# Design review: a minibinder against a bacterial MaoC-like domain-containing protein

Target sequence: MPEYISLPITRTHLVRYAGASGDFNPLHHDQTFANTIGLQNVIAHGMFIMAIAGEAITSWIGNKNIKKFHSRFLAKTEPVDWDNFENTKDRATIVVKGKVIRLFVENGEKLFECKIVAENLLGSKKLSGSFIAVVTGEPPRDVNE

Starting binder: GPFNITLDPENPGNKVTVDWDDVERQLDALPTRAEKLAYARDMVAELKKRGATEDLADVLEYVLNILIQ

Co-folded model of the target and the binder:
């Protein structure tokens, strides 16, 4: 699959996601809380990383064709630091990679299965999983910017 | 990594091995979209010649068109 690359994750992204999801756990925005529980920094919501993986899948197969999606979180993702963007952007930038592992027909449906991995630009794996897609026409053009 | 594709569910011994990393490398080496699409058509035609069903050929074509973007 074409590689899908996110923007570097910011604390502002996490604040917006907290509002949209209703997940206001201070671990995602309060540095002193994060330190209290033994973390060096706030971390992105695991579901925010899953949303990035979902954007990658949509860029490949469109908005209607996911039959199944399974994922597992593997590691925490730290956002960029505002005052140290150049040294922290790569830890916070997610690349989603997909590999086709099966082409098949089942119950009259034309299907393929794709294994996915989301990792930062430092090679740290953040999420792995798979999806099954329904073939219903021409694939969408790449809309990843 | 390479994967086995069953070309026809009613003939499960008829399989083909596809290395998607190699397919992507070959597509990337082709300078034009027209040449990439010709590669995809030739690959689909070869699998049909080897006994792929029309439905499986449609899935293969769909996947190859994603890779060509």
């Amino acid at each position: 699959m074409p590689e899908y690359i996110s923007l570097p994750i910011t604390r502002t992204h996490l604040v917006r996601y907290a509002g949209a999801s209703g997940d206001f756990n201070p671990l995602h925005h309060d540095q002193t809380f994060a330190n209290t529980i033994g973390l060096q920094n706030v971390i992105a919501h695991g579901m925010f990383i899953m949303a990035i993986a979902g954007e990658a899948i949509t860029s490949w197969i469109g908005n209607k064709n996911i039959k199944k999606f399974h994922s597992r979180f593997l590691a925490k993702t730290e956002p960029v630091d505002w005052d140290n963007f150049e040294n922290t952007k790569d830890r916070a930038t997610i690349v989603v990679k997909g590999k086709v592992i099966r082409l098949f027909v089942e119950n009259g449906e034309k299907l393929f299965e794709c294994k996915i991995v989301a990792e930062n630009l430092l090679g740290s794996k953040k999420l792995s999983g798979s999806f099954i897609a329904v073939v219903t026409g021409e694939p969408p053009r790449d809309v990843n910017e | 990594g390479p994967f086995n594709i069953t070309l026809d569910p009613e003939n499960p011994g008829n399989k083909v091995t596809v290395d998607w990393d190699d397919v992507e490398r070959q597509l990337d080496a082709l300078p034009t979209r027209a040449e990439k699409l010709a590669y995809a058509r030739d690959m689909v035609a070869e699998l049909k010649k080897r006994g792929a069903t029309e439905d499986l050929a449609d899935v293969l074509e769909y996947v190859l068109n994603i890779l060509i973007q």

All structures and effects here are computed rather than measured, with each outcome drawn from a comparison of predicted interfaces.

## 1. R33->K + L60->R

The binder changes R33->K + L60->R are predicted to impair binding severely. R33, in helix 2, has no steady contact with the target, while L60, in helix 3, rests against target L103. The variant has no reliable bound pose. Putting a long, charged arginine beside a target leucine is the likelier problem, although the two changes are not tested separately. The starting design remains the parent sequence.

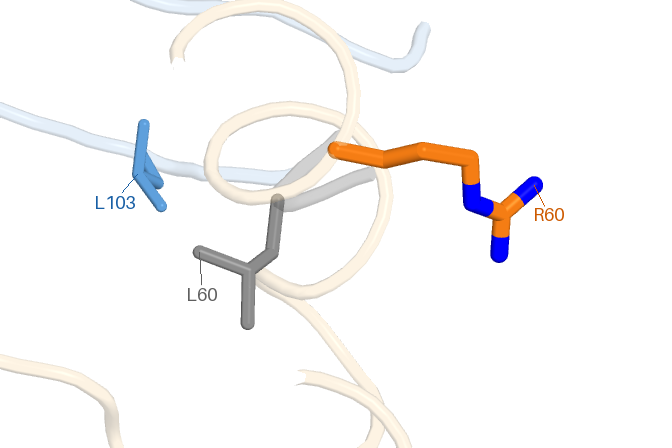
L60->R near target L103, with the variant overlaid on the parent pose, the old side chain in gray, the new one in orange and the target residue in blue. Dashes in these pictures mark polar contacts in a single prediction; a bond that most other predictions lack is treated as absent in the text.

## 2. E24->R + Y62->Q

E24->R + Y62->Q gives a predicted loss and is dropped. In the parent sequence, E24 in helix 1 hydrogen-bonds to the backbone of target M1, and Y62 in helix 3 lies across target F112, V135, G137, E138 and P139. The step reverses one charge and replaces a broad aromatic ring with a smaller polar group. Either could matter, and the variant's placement is too uncertain to tell.

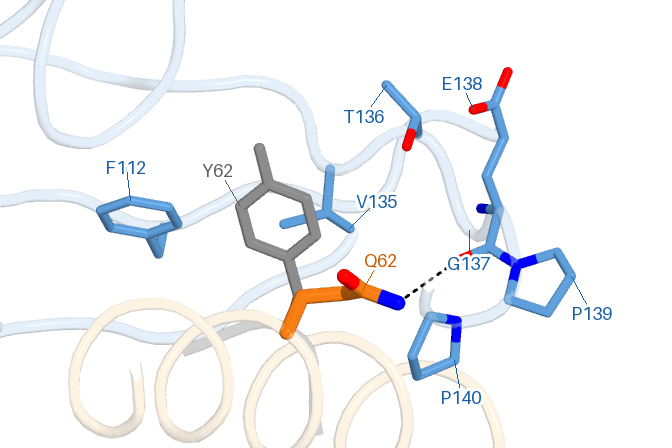
Y62->Q beside target F112 and the stretch from V135 to P140.

## 3. D55->I + Y62->A

With D55->I + Y62->A, the design is predicted to bind far worse. Binder D55, in helix 3, sits against target K110, so isoleucine removes a negative charge from beside a lysine. Alanine at 62 removes the ring that covers target F112 and V135. Both are plausible costs, but the variant has no dependable pose to examine, and neither change is kept.

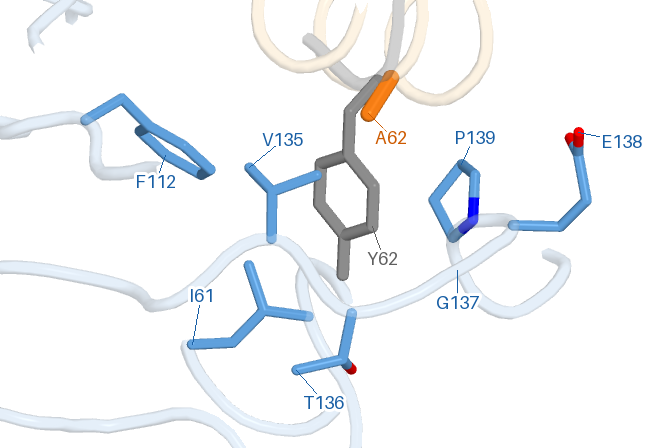
Y62->A overlaid on the parent pose, near target I61, F112, V135 and P139.

## 4. M43->F

M43->F alone is predicted to weaken binding. Binder M43 lies in helix 2 and makes no lasting contact with the target, and the variant cannot be placed with confidence, so contacts do not explain the result. A rigid ring in place of flexible methionine may disturb the binder's own packing. M43 stays.

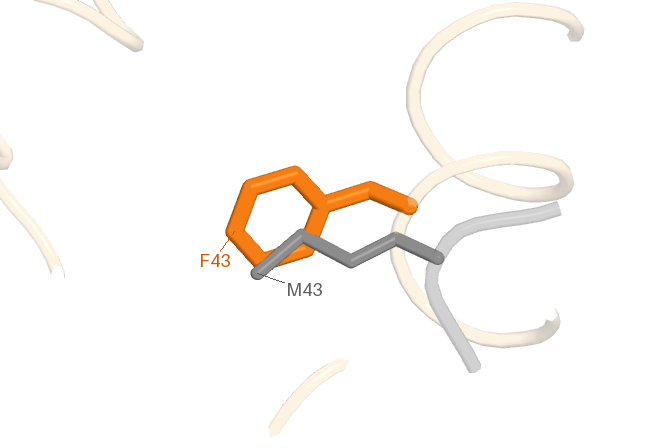
M43->F, with no target residue near enough to be drawn.

## 5. Y62->K

Y62->K brings a large predicted loss and is discarded. This step isolates the tyrosine that spans target F112, V135 and the G137 to P139 stretch, and with lysine there the binder finds no convincing pose. Lysine could in principle pair with target E138, but it lacks a flat face to lay over phenylalanine, valine and proline. The patch appears to value that packing above a complementary charge.

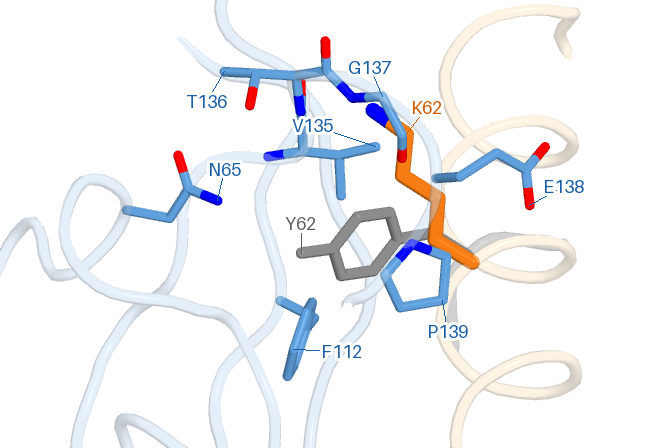
Y62->K superimposed on the parent pose, with target N65, F112, V135, E138 and P139.

## 6. R33->Y + V59->E

R33->Y + V59->E is predicted to weaken binding sharply. Binder R33 has no steady partner on the target, whereas V59 sits in the middle of the helix 3 contact face, among target L103, K110, F112 and V135. No reliable complex emerges for the variant. The probable cost is burying a carboxylate among mostly nonpolar side chains, even with K110 nearby, though a contribution from Y33 cannot be excluded. The parent sequence stands.

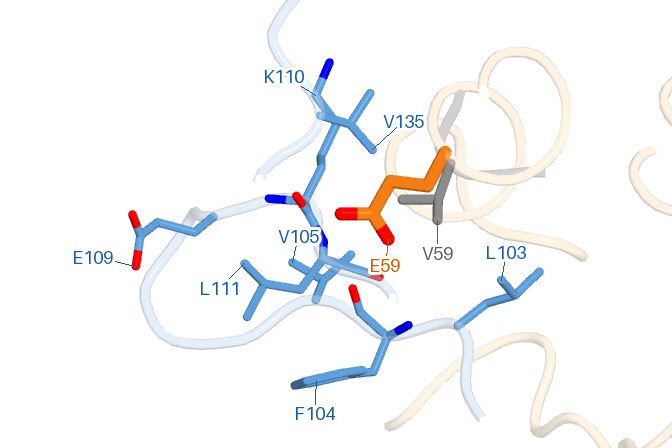
V59->E laid onto the parent pose, among target residues including L103, K110 and V135.

## 7. Y62->E + N65->V

A large predicted loss follows Y62->E + N65->V. Binder Y62 and N65 are about a turn apart on helix 3, and both touch target P139. Valine could suit a proline surface, but glutamate gives up the aromatic ring and would bring a negative charge close to target E138. That reading agrees with step 5, though the variant's pose is unresolved. Both changes are dropped.

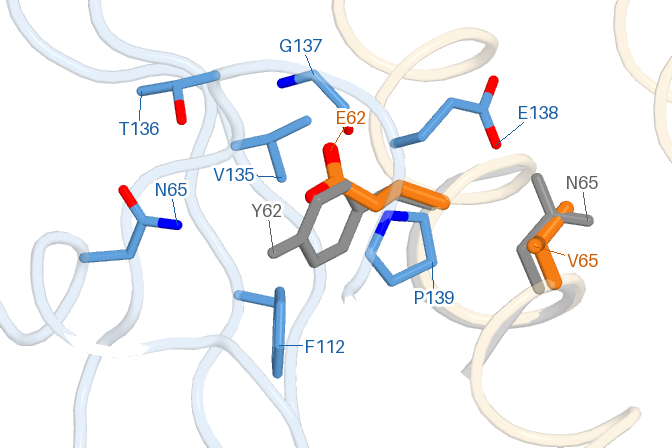
Y62->E + N65->V overlaid on the parent pose, near target F112, V135, E138 and P139.

## 8. D55->F + Q69->D

D55->F + Q69->D is predicted to impair binding greatly, and is not carried forward. Phenylalanine puts a bulky, uncharged ring where binder D55 meets target K110. Q69, the binder's last residue, has no steady target contact to lose, although aspartate adds a charge there. The parent's contacts point toward position 55, but the variant offers no trustworthy pose to confirm it.

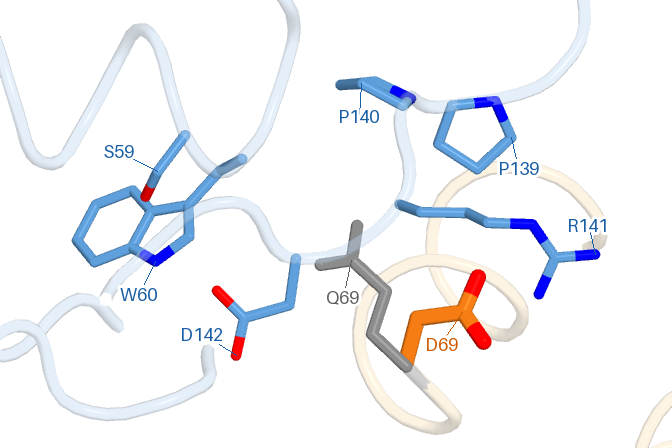
Q69->D laid onto the parent pose, with target S59, W60 and P139 through D142.

## 9. F3->M + Y62->L

The F3->M + Y62->L variant is predicted to bind much worse. Binder F3, in the N-terminal loop, leans on target I101, while Y62 covers the patch around target F112. Both replacements are hydrophobic, yet the binder no longer settles into a clear position. Nonpolar character alone seems insufficient at one or both sites, perhaps because the reach and shape of a ring matter. Both aromatic residues stay.

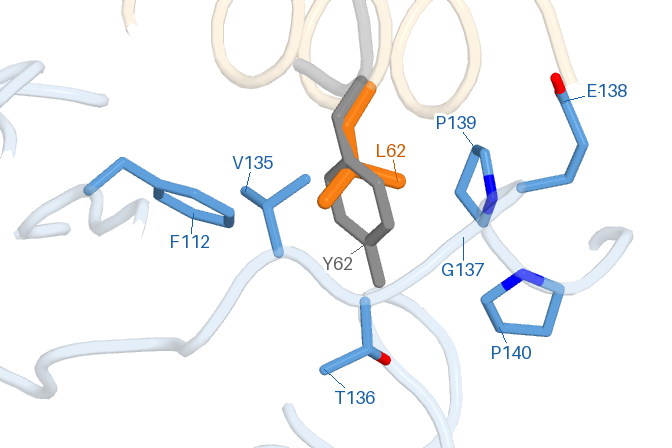
Y62->L superimposed on the parent pose, beside target F112 and V135 through P140.

## 10. L56->Q + V63->D

L56->Q + V63->D produces a large predicted loss. In the parent sequence, L56 touches target L103 and V63 touches target F112, flanking V59 along a hydrophobic stripe on helix 3. The variant makes both positions polar and has no well-defined pose. Aspartate is costly to bury and a poor helix former, so it may be the more damaging of the two. Neither is kept.

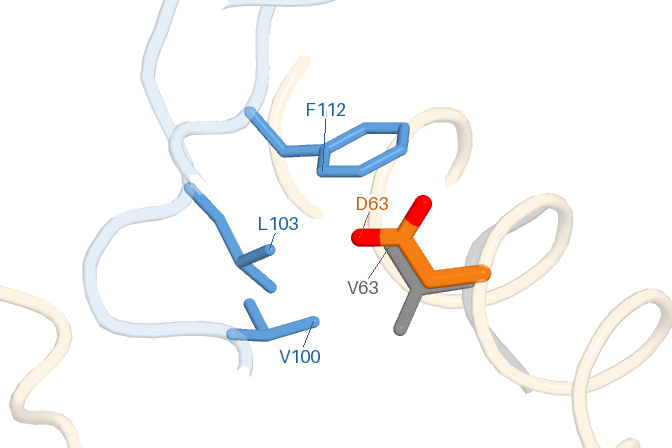
V63->D overlaid on the parent pose, facing target V100, L103 and F112.

## 11. L56->Y + Q69->D

L56->Y + Q69->D leaves predicted binding about the same. Binder Y56 lies against target F104 and V105, where leucine meets L103, and D69, like Q69, finds no steady partner. Elsewhere, target L103 gains contact with binder F3 and loses it with binder W20, so the step looks like an even exchange of packing. The apparent tolerance of D69 also hints that F55 is the problem in step 8. The parent sequence is unchanged.

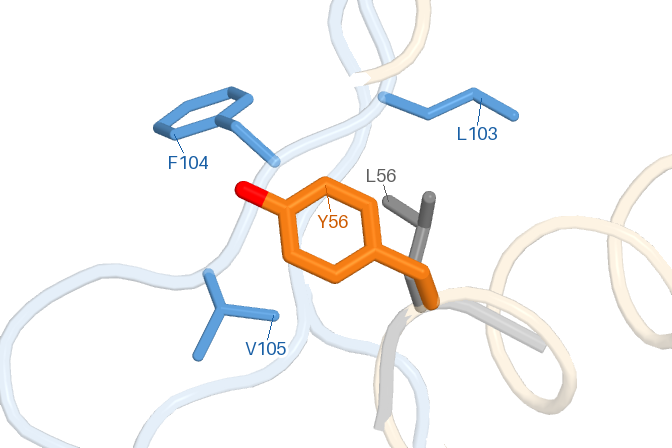
L56->Y next to target L103, F104 and V105.

## 12. E24->Y + D55->M

E24->Y + D55->M is predicted to strengthen binding greatly, and the variant becomes the parent sequence. Binder Y24 keeps the hydrogen bond to the backbone of target M1, while M55 reaches target V105 and G108 as well as K110.

Contacts also shift away from the changed sites. Binder N14 now touches target V105 and forms a backbone-to-backbone hydrogen bond with it, and binder K15 comes close to the like-charged target R102. Binder F3 and I5 lose their contacts with target I101 and L103, respectively. Closer pairing with the target strand may underlie the gain, but neither change can be credited alone.

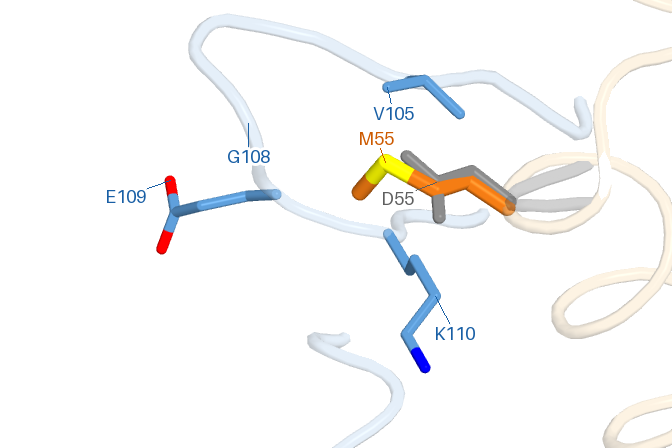
D55->M with target V105, G108, E109 and K110.

## 13. R33->K + Y62->D

Against the new parent sequence, R33->K + Y62->D is predicted to bind far worse. Binder R33 only grazes target V143, and lysine preserves its charge. Y62 still covers target F112 and V135, a surface poorly suited to a short, charged aspartate. The variant's placement is uncertain, but losing the tyrosine is the likelier cause, in line with step 5. Both changes are discarded.

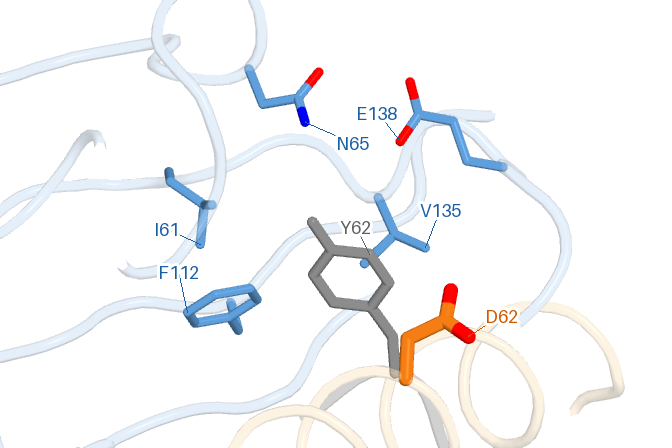
Y62->D laid onto the parent pose, near target I61, N65, F112, V135 and E138.

## 14. K15->E + M55->D

K15->E + M55->D is predicted to improve binding, and both changes enter the parent sequence. Binder loop residue 15 lies against target R102 and F104 before and after, but glutamate turns a like-charge encounter with R102 into a salt bridge. Position 55 returns to aspartate and touches only target K110. Binder N14 and D58 lose their packing against target V105 and K110, respectively.

A gain despite reduced packing suggests that charge matching matters here, whether at R102, at K110 or at both. It also shows that M55 is not needed to hold the advance of step 12 once E15 and Y24 are present.

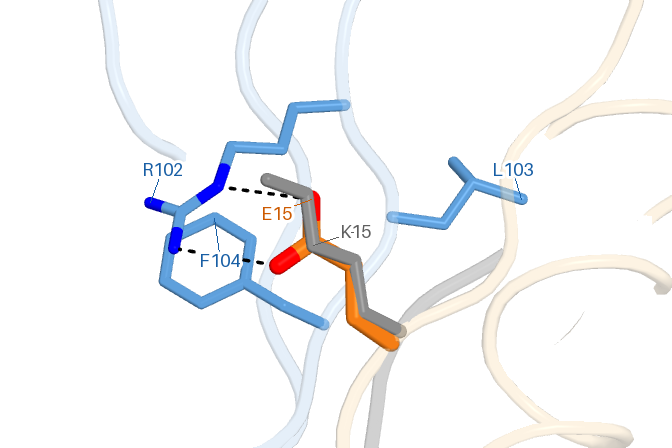
K15->E beside target R102, L103 and F104.

## 15. D55->Y

D55->Y on its own causes a large predicted loss. The tyrosine touches target V105 in addition to K110, while binder Y24 loses its hydrogen bond to the backbone of target M1. More contact at one site evidently need not help the whole interface. Lost charge may contribute, but neutral methionine is compatible with the gain in step 12, so the rigid ring may also shift how the binder sits. D55 is retained.

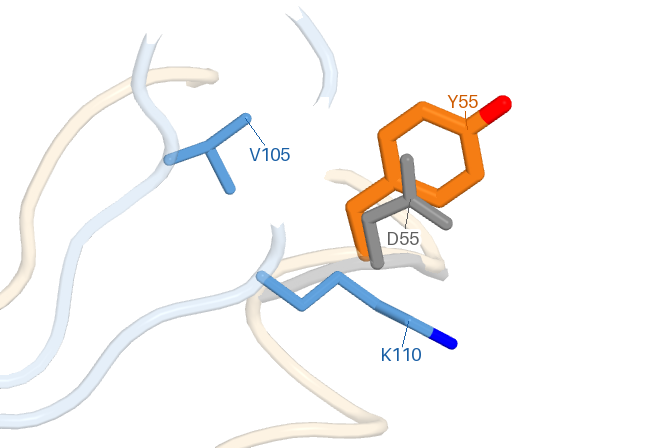
D55->Y against target V105 and K110.

## 16. L60->A

L60->A yields a predicted gain and joins the parent sequence. Leucine rests on target L103, whereas alanine only brushes it. Binder N14 and D55 both pick up contact with target V105, while binder L56 loses V105 and binder Q69 loses target P2. A smaller side chain may let helix 3 and the N14 loop settle more favorably against the target, and alanine also suits a helix. Limited room here would fit the loss with arginine in step 1.

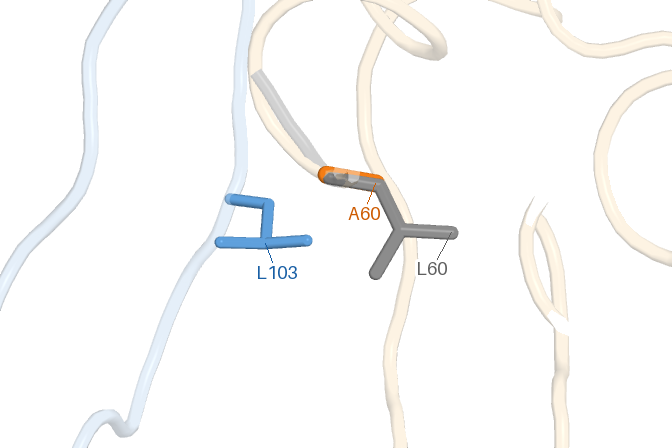
L60->A next to target L103.

## 17. D55->S + L56->D

D55->S + L56->D is predicted to weaken binding severely, and neither change is adopted. In the parent sequence, D55 meets target V105 and K110, and L56 lies on target L103 and F104. The step effectively moves a negative charge from beside a lysine onto a hydrophobic surface. That is a plausible cause, although there is no reliable pose in which to check it.

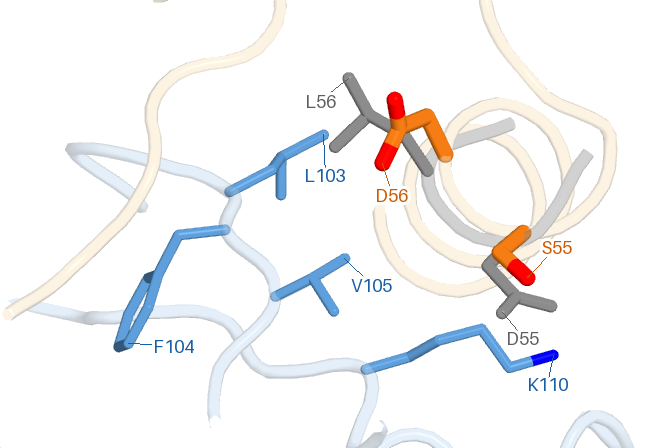
D55->S + L56->D overlaid on the parent pose, with target L103, F104, V105 and K110.

## The final design and what the target favors

The best design is the one from step 16. It carries K15->E + E24->Y + L60->A and is predicted to bind far better than the start, with a confidently modelled interface.

Final binder: GPFNITLDPENPGNEVTVDWDDVYRQLDALPTRAEKLAYARDMVAELKKRGATEDLADVAEYVLNILIQ

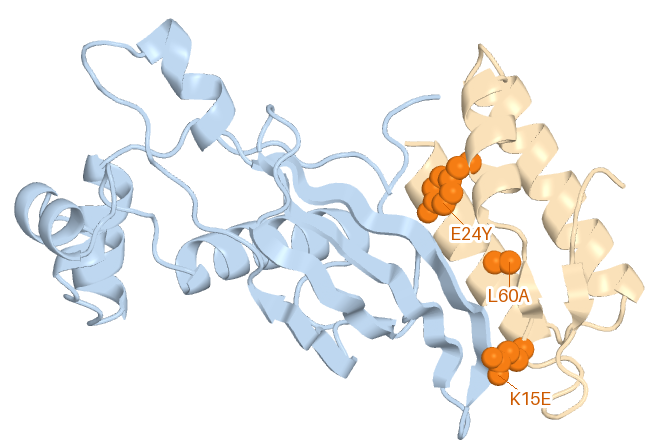
The final complex, with the target in pale blue, the binder in pale orange and the side chains that differ from the start as orange spheres.

The predictions favor a hydrophobic binder face over target V100, L103, F112 and V135. Binder L56, V59, Y62 and V63 supply it from helix 3, joined by W20 from helix 1, while I66 and L67 cover target M1. Tyrosine is the preferred residue at 62: every variant replacing it is predicted to bind worse, although only lysine is tested alone. Position 56 appears to accept tyrosine as well as leucine, and position 60 does better with alanine than with leucine.

Around that face, the predictions favor backbone pairing and complementary charges. Binder N14 and V16 form backbone hydrogen bonds with target V105 and L103, and binder E15, D21 and D58 form salt bridges with target R102, K99 and K110, respectively. In the final model, binder Y24 rests on target K99 and hydrogen-bonds to the backbone of V100, rather than M1 as in earlier models. Binder position 55 is well served by aspartate and seems to tolerate flexible methionine.

The predictions argue against an aromatic ring at binder position 55 and against giving up Y62. On the weaker evidence of paired changes, they also disfavor acidic residues at 56, 59 and 63, arginine at 60, and a positive charge at 15 facing target R102.